# Side-chain replacements in a minibinder against a peroxiredoxin

The target was a thioredoxin-dependent peroxiredoxin from the Bacteroidota/Chlorobiota group, a type of enzyme that reduces peroxides. Its site combined exposed loops with nearby helices.

Target sequence: MIPEGVPAPDFTATTTDGTVVTLSHFQGSNNVVLFFYPEDDTPGCTREACGFRDAKPEYDAADTVIFGVSLDDQSSHQAFTEKFSLNFPLLVDSGGEICAAYGVPVNNGWPKRVTFLINKEGIISKVWEQVHVAAHATEVLQELLAPKKVE

Starting binder, 87 residues: GDDDDEDEELFKMFEEMYLEYVIDDYDTETMRRFLRRMRRFIREMERKKLPRRLRRRLERLKRMYRDLERRAKEQERKEKKKKKKKR

This is the structural model for those sequences.
């Protein structure tokens, strides 16, 4: 994994609905949650995604966008989104290029469950290498809303 | 070295996903897809000379596979009952 405190590697990716996003476009405007997960429409990944869906209004209030990343294609992301009424985009990383840039291991086509919080300056402010799917969206939100520490 | 680390990570991922299927009511088609991947991984590990720690882990994973297969069969039986009643 790339560490906290460094610039987030930039990328351009196709989203669930076919639009294209570039990470650096959000610098100055939004924090970004970038969560990597093994596979669309599986029990753990569904719990994690639904947690973020349910917390979306709080993330919106904090000027924070959410992206999920897996090696699944756009059609799979569309089906997953429709089935569970997800309200944030999933990124198509079929070649594993975003995973590689972030140092997220991929085994058997499955990214390790890792989450990055990227601040408005484009800097990785927090990394979760151990994710407990039921509580994760709340844990990330708590970190996002925590008072800044003086360093 | 590195091959053992990758294998150990895959054991962990299969074990975690198994627990997720045990806890959650998920559709049988997805469970069957996971079971096929799990069986393929088990067969691959059986062909390797694993350290003792991973051999014991493989035997545990085989038990998890059999348990999940049994659960999938039970779920399929219940689904057939529902379709028969809808006739």
């Amino acid at each position: 994994m790339i560490p906290e405190g460094v610039p987030a590697p930039d990328f351009t990716a196709t989203t669930t609905d076919g639009t294209v996003v570039t990470l650096s476009h959000f610098q100055g405007s939004n924090n970004v949650v970038l969560f990597f997960y093994p596979e669309d429409d599986t029990p753990g990944c569904t719990r994690e995604a639904c947690g973020f869906r349910d917390a979306k209004p709080e993330y919106d209030a904090a000027d924070t966008v959410i992206f999920g990343v897996s090696l699944d294609d756009q059609s799979s992301h569309q089906a997953f989104t429709e089935k569970f009424s997800l309200n944030f985009p999933l990124l198509v990383d079929s070649g594993g290029e975003i995973c590689a840039a972030y140092g997220v291991p991929v085994n058997n086509g499955w990214p390790k469950r890792v989450t990055f919080l990227i601040n408005k300056e484009g800097i990785i402010s927090k990394v979760w290498e151990q994710v407990h799917v039921a509580a994760h969206a709340t844990e990330v939100l708590q970190e996002l809303l925590a008072p800044k520490k003086v360093e | 070295g590195d091959d053992d680390d990758e294998d150990e990570e895959l054991f962990k991922m299969f074990e975690e996903m198994y627990l997720e299927y045990v806890i959650d009511d998920y559709d049988t088609e997805t469970m069957r897809r996971f079971l096929r991947r799990m069986r393929r991984f088990i067969r691959e590990m059986e062909r390797k000379k694993l350290p003792r720690r991973l051999r014991r882990r493989l035997e545990r994973l085989k038990r998890m596979y059999r348990d999940l297969e049994r659960r999938a069969k039970e779920q399929e039986r219940k689904e057939k009952k529902k379709k028969k009643k809808k006739r």

All structures and outcomes here were computed predictions, and none was measured. Each variant was built on and compared with the best design so far, called the incumbent.

Initially, the binder's Met13, Phe14, Met17 and Phe34 gathered around target Trp110. Its Glu20, Tyr21, Asp24 and Tyr26 surrounded target Pro43, while its Arg33 and Arg37 paired with target Glu39.

## The first helix and the connecting loop

The first variant had glycine in place of Glu9, tyrosine in place of Phe14 and phenylalanine in place of Asp24. Together they weakened the predicted interaction. Binder Phe24 lay against target Pro43, Arg47 and Val133, but gave up the aspartate's salt bridge to Arg47. Binder Tyr14 stayed on target Trp110, and Gly9 lost a glancing contact with target Lys112. The cost could not be assigned to one replacement.

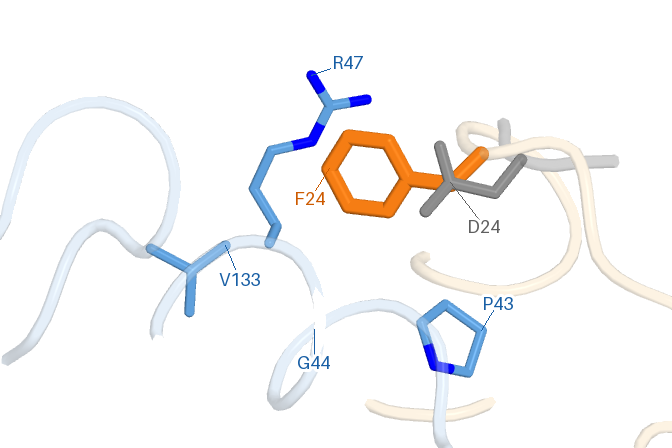
Phenylalanine in place of Asp24 near target Pro43, Arg47 and Val133, with the old side chain gray, the new one orange and target residues blue. Only one of the repeated predictions is pictured each time, with dashes for its possible hydrogen bonds; the text follows the consensus of the predictions, so the two can differ.

Benchmarked against the incumbent, a variant with valine in place of Leu10, leucine in place of Phe14 and lysine in place of Glu20 ranked far lower for predicted binding. It had no reliable placement. Binder Glu20 had paired with target Arg113 and hydrogen-bonded to the target's Gly44 backbone, so lysine may have turned attraction into repulsion.

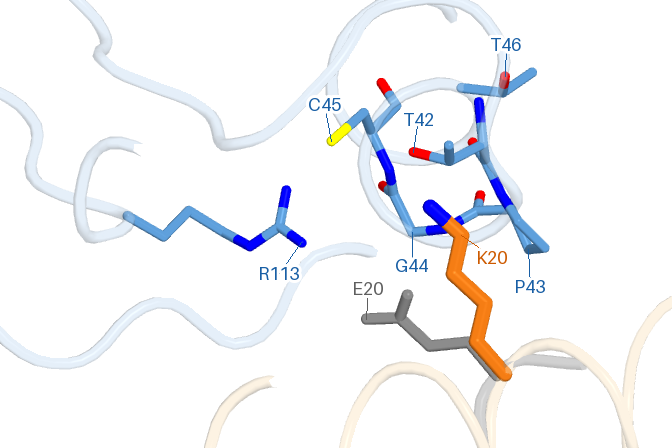
Lysine in place of Glu20, overlaid on the earlier pose near target Gly44 and Arg113.

For tryptophan in place of Leu10, phenylalanine in place of Met17, leucine in place of Thr30 and tyrosine in place of Arg33, the call was that predicted binding fell sharply. The pose was uncertain. Larger side chains may have crowded the interface, and tyrosine could not reproduce binder Arg33's salt bridge to target Glu39.

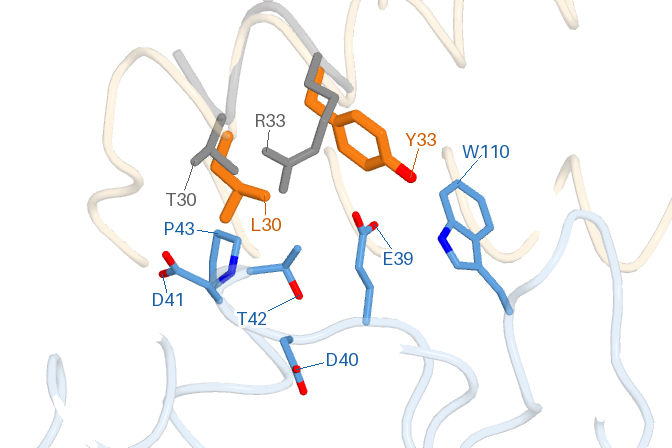
Tyrosine in place of Arg33 and leucine in place of Thr30, overlaid on the earlier pose near target Glu39, Asp41 and Thr42.

Leucine in place of Met13, arginine in place of Glu20 and leucine in place of Thr30 greatly weakened the modelled interaction. No dependable pose emerged. A positive charge again occupied the position facing target Arg113, and branched leucine may have fitted target Pro38 and Trp110 less well than flexible methionine.

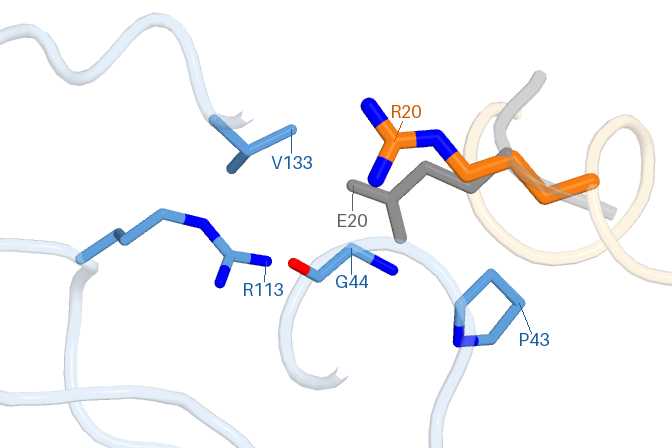
Arginine in place of Glu20, with target Pro43, Gly44 and Arg113.

Aspartate in place of Glu6, lysine in place of Glu9, leucine in place of Phe14 and isoleucine in place of Asp24 gave a variant that ranked far below the incumbent for predicted binding. Its placement was unresolved. Losing both the ring against target Trp110 and the salt bridge to target Arg47 was a plausible cause.

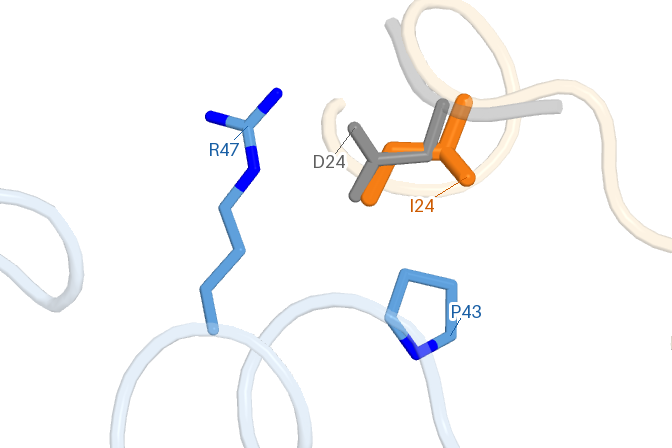
Isoleucine in place of Asp24, overlaid on the earlier pose near target Pro43 and Arg47.

With tyrosine in place of Phe14, phenylalanine in place of Asp24 and valine in place of Thr30, predicted binding went up, and this variant became the incumbent. Binder Tyr14 added a hydrogen bond to target Asn108, and Phe24 spread across target Pro43, Arg47 and Val133. Binder Val30 settled against target Asp41, which threonine had only grazed, although binder Phe34 left target Trp110. The first variant had shared both aromatic replacements, so the difference lay in adding Val30, retaining Glu9, or both.

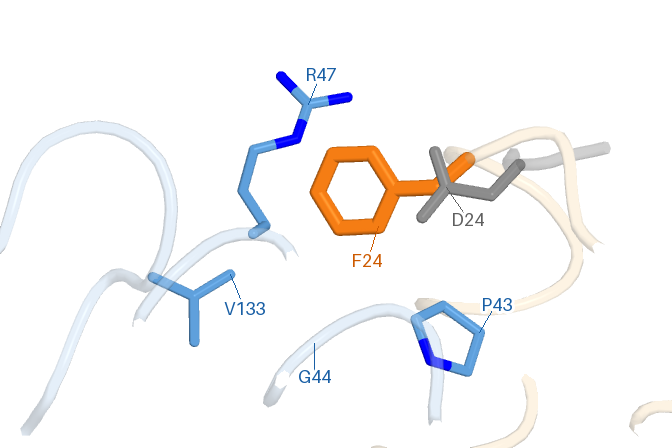
Phenylalanine in place of Asp24, with target Pro43, Arg47 and Val133.

Glutamate in place of Asp3, glycine in place of Glu9 and glutamate in place of Asp27 weakened the predicted interaction. Binder position 3 had no lasting contact either way, and position 9 still only brushed target Asn107. Binder Glu27, like the aspartate, paired with target Lys83 while sitting near negatively charged target Asp41. Binder Val30 lost its contact with that aspartate, but otherwise the contacts explained little.

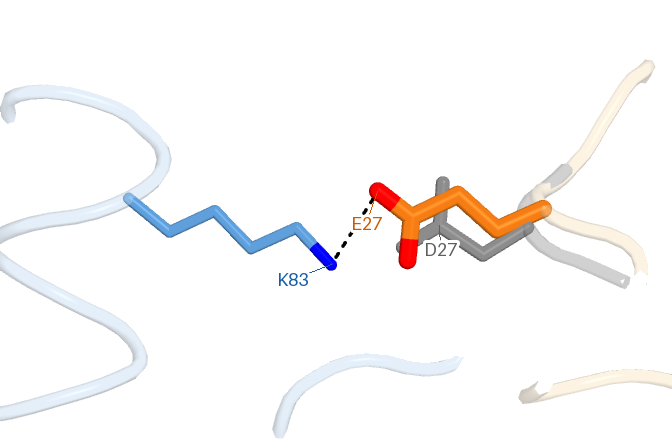
Glutamate in place of Asp27, with target Lys83.

Against the incumbent, a variant with isoleucine in place of Asp7, glycine in place of Glu9, serine in place of Leu10 and aspartate in place of Glu20 ranked higher for predicted binding. It became the new incumbent. Binder Ser10 hydrogen-bonded to target Asn108 where leucine had only packed. The shorter Asp20 kept the salt bridge to target Arg113 and touched target Pro43, while giving up the hydrogen bond to target Gly44.

Elsewhere, the binder's Glu6 backbone hydrogen-bonded to target Asn107, its Met17 reached target Thr42, and its Phe34 returned to target Trp110. Smaller side chains may have let the helix seat more closely. Binder Ile7 made no steady contact, and Gly9 had also appeared in lower-ranked variants, so neither had a clear role.

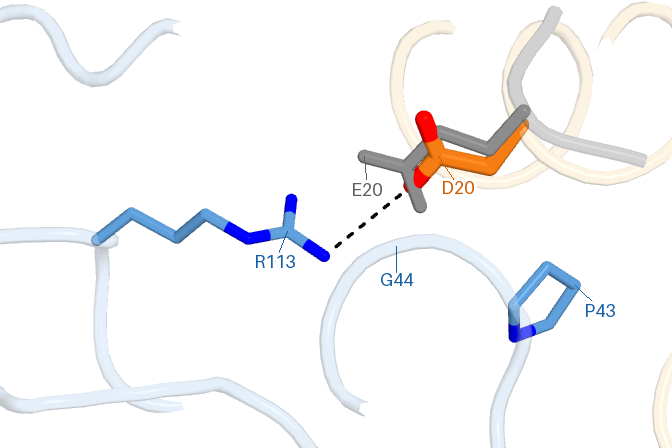
Aspartate in place of Glu20, with target Pro43, Gly44 and Arg113.

## The second helix and the surface around target Trp110

The call for asparagine in place of Glu6, isoleucine in place of Tyr14, tryptophan in place of Phe24 and tryptophan in place of Arg37 was a steep drop in predicted binding. No convincing pose remained. Binder Arg37 had paired with target Glu39, hydrogen-bonded to the target's Asn108 backbone and lain against target Trp110. Tryptophan could not supply that charge, and isoleucine removed a ring from the same patch.

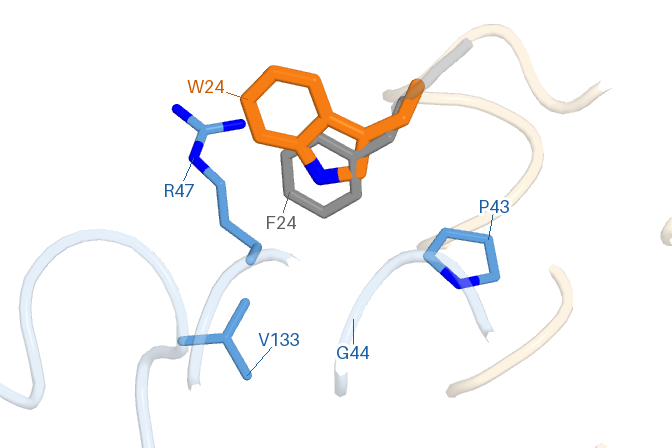
Tryptophan in place of Phe24, overlaid on the earlier pose near target Pro43, Arg47 and Val133.

Alanine in place of Met17, threonine in place of Val30 and serine in place of Arg37 greatly weakened the computed interaction. The binder could not be placed with confidence. Its Met17 had spanned target Pro38, Thr42 and Trp110, so alanine probably left a hollow, while serine lacked arginine's reach and charge.

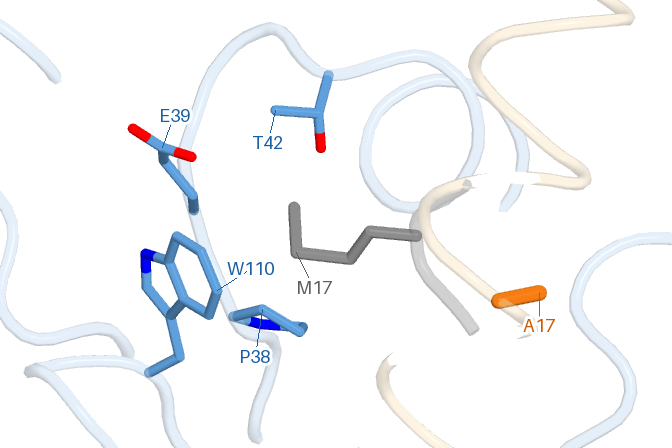
Alanine in place of Met17, with target Pro38, Thr42 and Trp110.

A variant with proline in place of Gly9, asparagine in place of Glu16, phenylalanine in place of Tyr21 and histidine in place of Arg37 ranked far below the incumbent for predicted binding. Binder His37 still met target Asn108 and Trp110 but lost the salt bridge to target Glu39. Binder Phe21 stayed on target Pro43, and Asn16 made no steady contact. Proline may have distorted the first helix, where Glu6 lost its bond to target Asn107 and Asp20 its pairing with target Arg113. New backbone hydrogen bonds from binder Arg33 to target Asp40 and Asp41 evidently did not compensate.

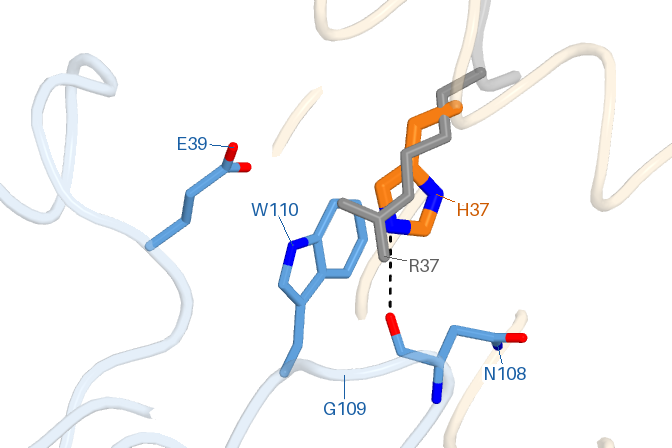
Histidine in place of Arg37, with target Glu39, Asn108 and Trp110.

With methionine in place of Tyr14, histidine in place of Phe24 and alanine in place of Phe34, predicted binding was far down. The pose was again uncertain. The binder's rings against target Trp110 were gone, and a more polar ring replaced the one on target Pro43 and Val133, probably eroding both hydrophobic patches.

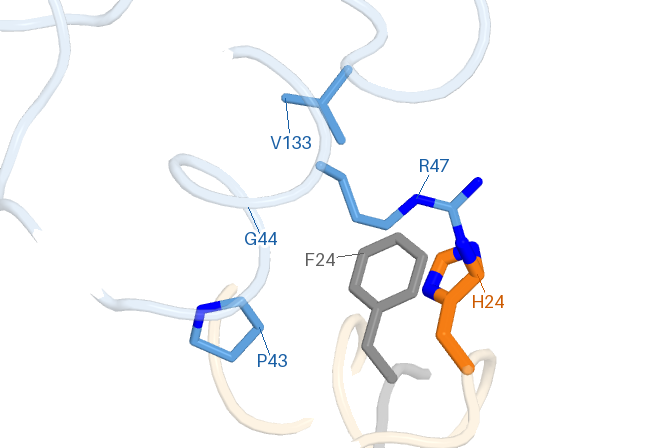
Histidine in place of Phe24, with target Pro43, Arg47 and Val133.

## The charged rim and the surface around target Pro43

Leucine in place of Asp20, glutamate in place of Asp27 and glutamate in place of Arg37 severely weakened the predicted interaction. There was no trustworthy pose. Leucine could not pair with target Arg113, and binder Glu37 would have faced a like charge at target Glu39.

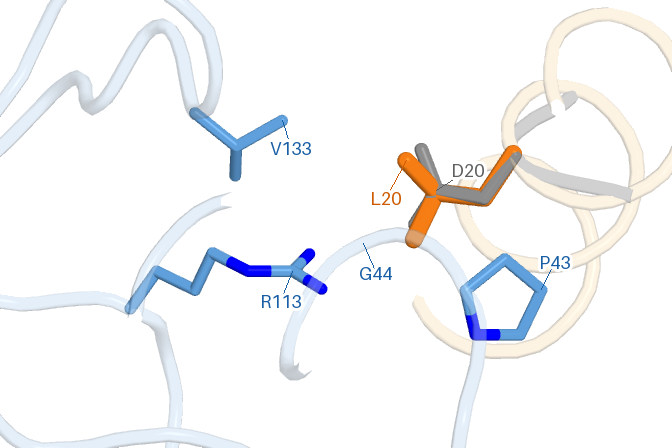
Leucine in place of Asp20, overlaid on the earlier pose near target Pro43, Gly44 and Arg113.

Measured only by computation against the incumbent, a variant with glutamate in place of Gly9, leucine in place of Ser10, phenylalanine in place of Tyr14 and aspartate in place of Phe24 ranked lower. All were returns to starting residues. Binder Asp24 regained the salt bridge to target Arg47 but left target Val133. The hydrogen bonds from binder positions 6 and 10 to target Asn107 and Asn108 disappeared, suggesting that the restored charge pair did not cover the losses.

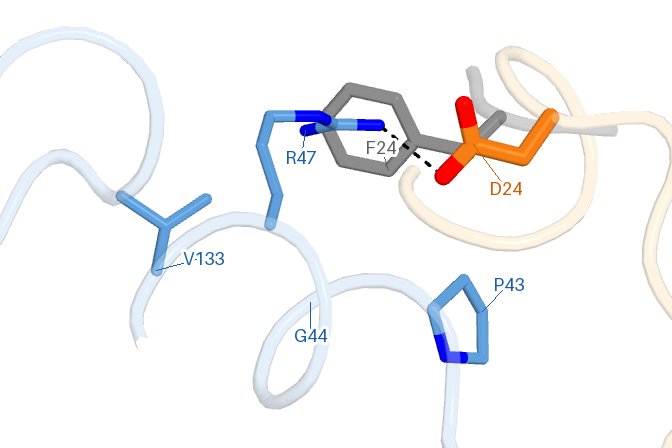
Aspartate in place of Phe24, with target Pro43, Arg47 and Val133.

For leucine in place of Met17, glutamate in place of Asp20, aspartate in place of Phe24 and glutamine in place of Val30, predicted binding was down. Binder Glu20 recovered the hydrogen bond to target Gly44, Asp24 paired with target Arg47, and Gln30 stayed against target Asp41. However, contacts with target Thr42 from position 17, Val133 from position 24 and Asn107 from the Glu6 backbone were lost. The closer fit may have mattered more than the regained polar bonds.

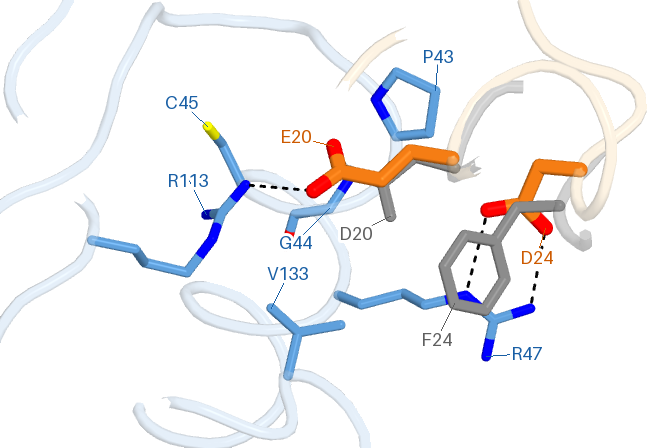
Glutamate in place of Asp20 and aspartate in place of Phe24, with target Gly44, Arg47 and Arg113.

Aspartate in place of Glu16, alanine in place of Asp27 and glutamate in place of Arg37 greatly weakened the modelled interaction. The placement was unreliable. Binder Glu16 had made no steady contact, so suspicion fell on removing the partner of target Lys83 and reversing the charge opposite target Glu39.

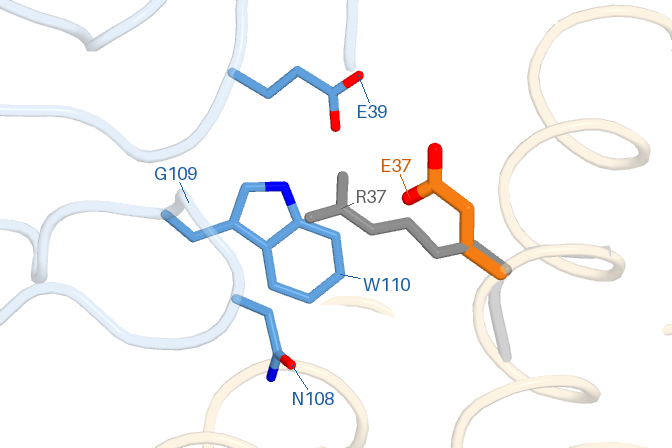
Glutamate in place of Arg37, overlaid on the earlier pose near target Glu39, Asn108 and Trp110.

A variant with glutamine in place of Met13, glutamate in place of Asp20, leucine in place of Phe24 and alanine in place of Tyr26 ranked below the incumbent for predicted binding. Binder Gln13 hydrogen-bonded to the backbone of target Trp110 and Pro111 but lost packing on target Pro38 and Lys112. Binder Glu20 still paired with target Arg113, while Leu24 and Ala26 touched only target Pro43. Binder Tyr26 had hydrogen-bonded to target Asp41 and Thr46 and reached target Phe84, so its removal probably contributed.

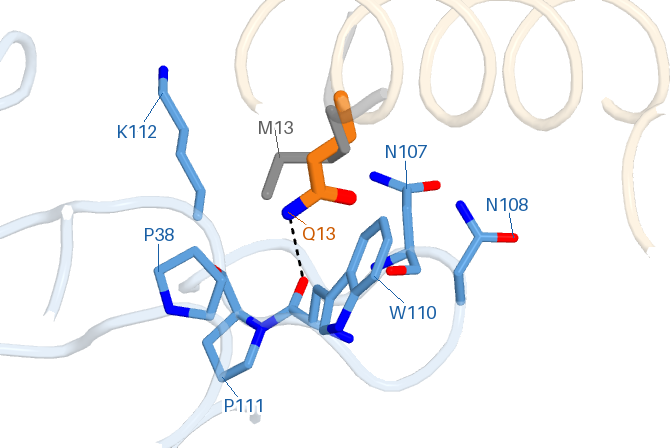
Glutamine in place of Met13, with target Pro38, Trp110, Pro111 and Lys112.

## The whole interface

The best design was the eighth variant, carrying Ile7, Gly9, Ser10, Tyr14, Asp20, Phe24 and Val30. It ranked far above the start for predicted binding, with a confidently modelled interface.

Final sequence: GDDDDEIEGSFKMYEEMYLDYVIFDYDTEVMRRFLRRMRRFIREMERKKLPRRLRRRLERLKRMYRDLERRAKEQERKEKKKKKKKR

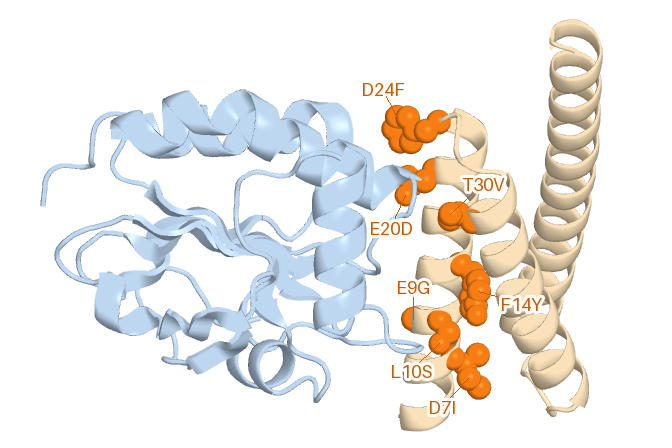
The final complex, with the target pale blue, the binder pale orange and side chains differing from the start as orange spheres.

Because replacements always came in groups, individual preferences remained inferences. The predictions favored methionines at binder positions 13 and 17 and aromatic rings at 14 and 34 around target Trp110. Near target Pro43, they favored the binder's Tyr21, Phe24 and hydrogen-bonding Tyr26, with compact Val30 against target Asp41.

At the rim, they favored a small polar residue at binder position 10 for target Asn108, aspartate at 20 for target Arg113, aspartate at 27 for target Lys83, and arginine at 37 for target Glu39. Variants that stripped the hydrophobic patches, removed the negative charge at 20 or replaced Arg37 were all predicted to bind much less well, making those the main changes to avoid.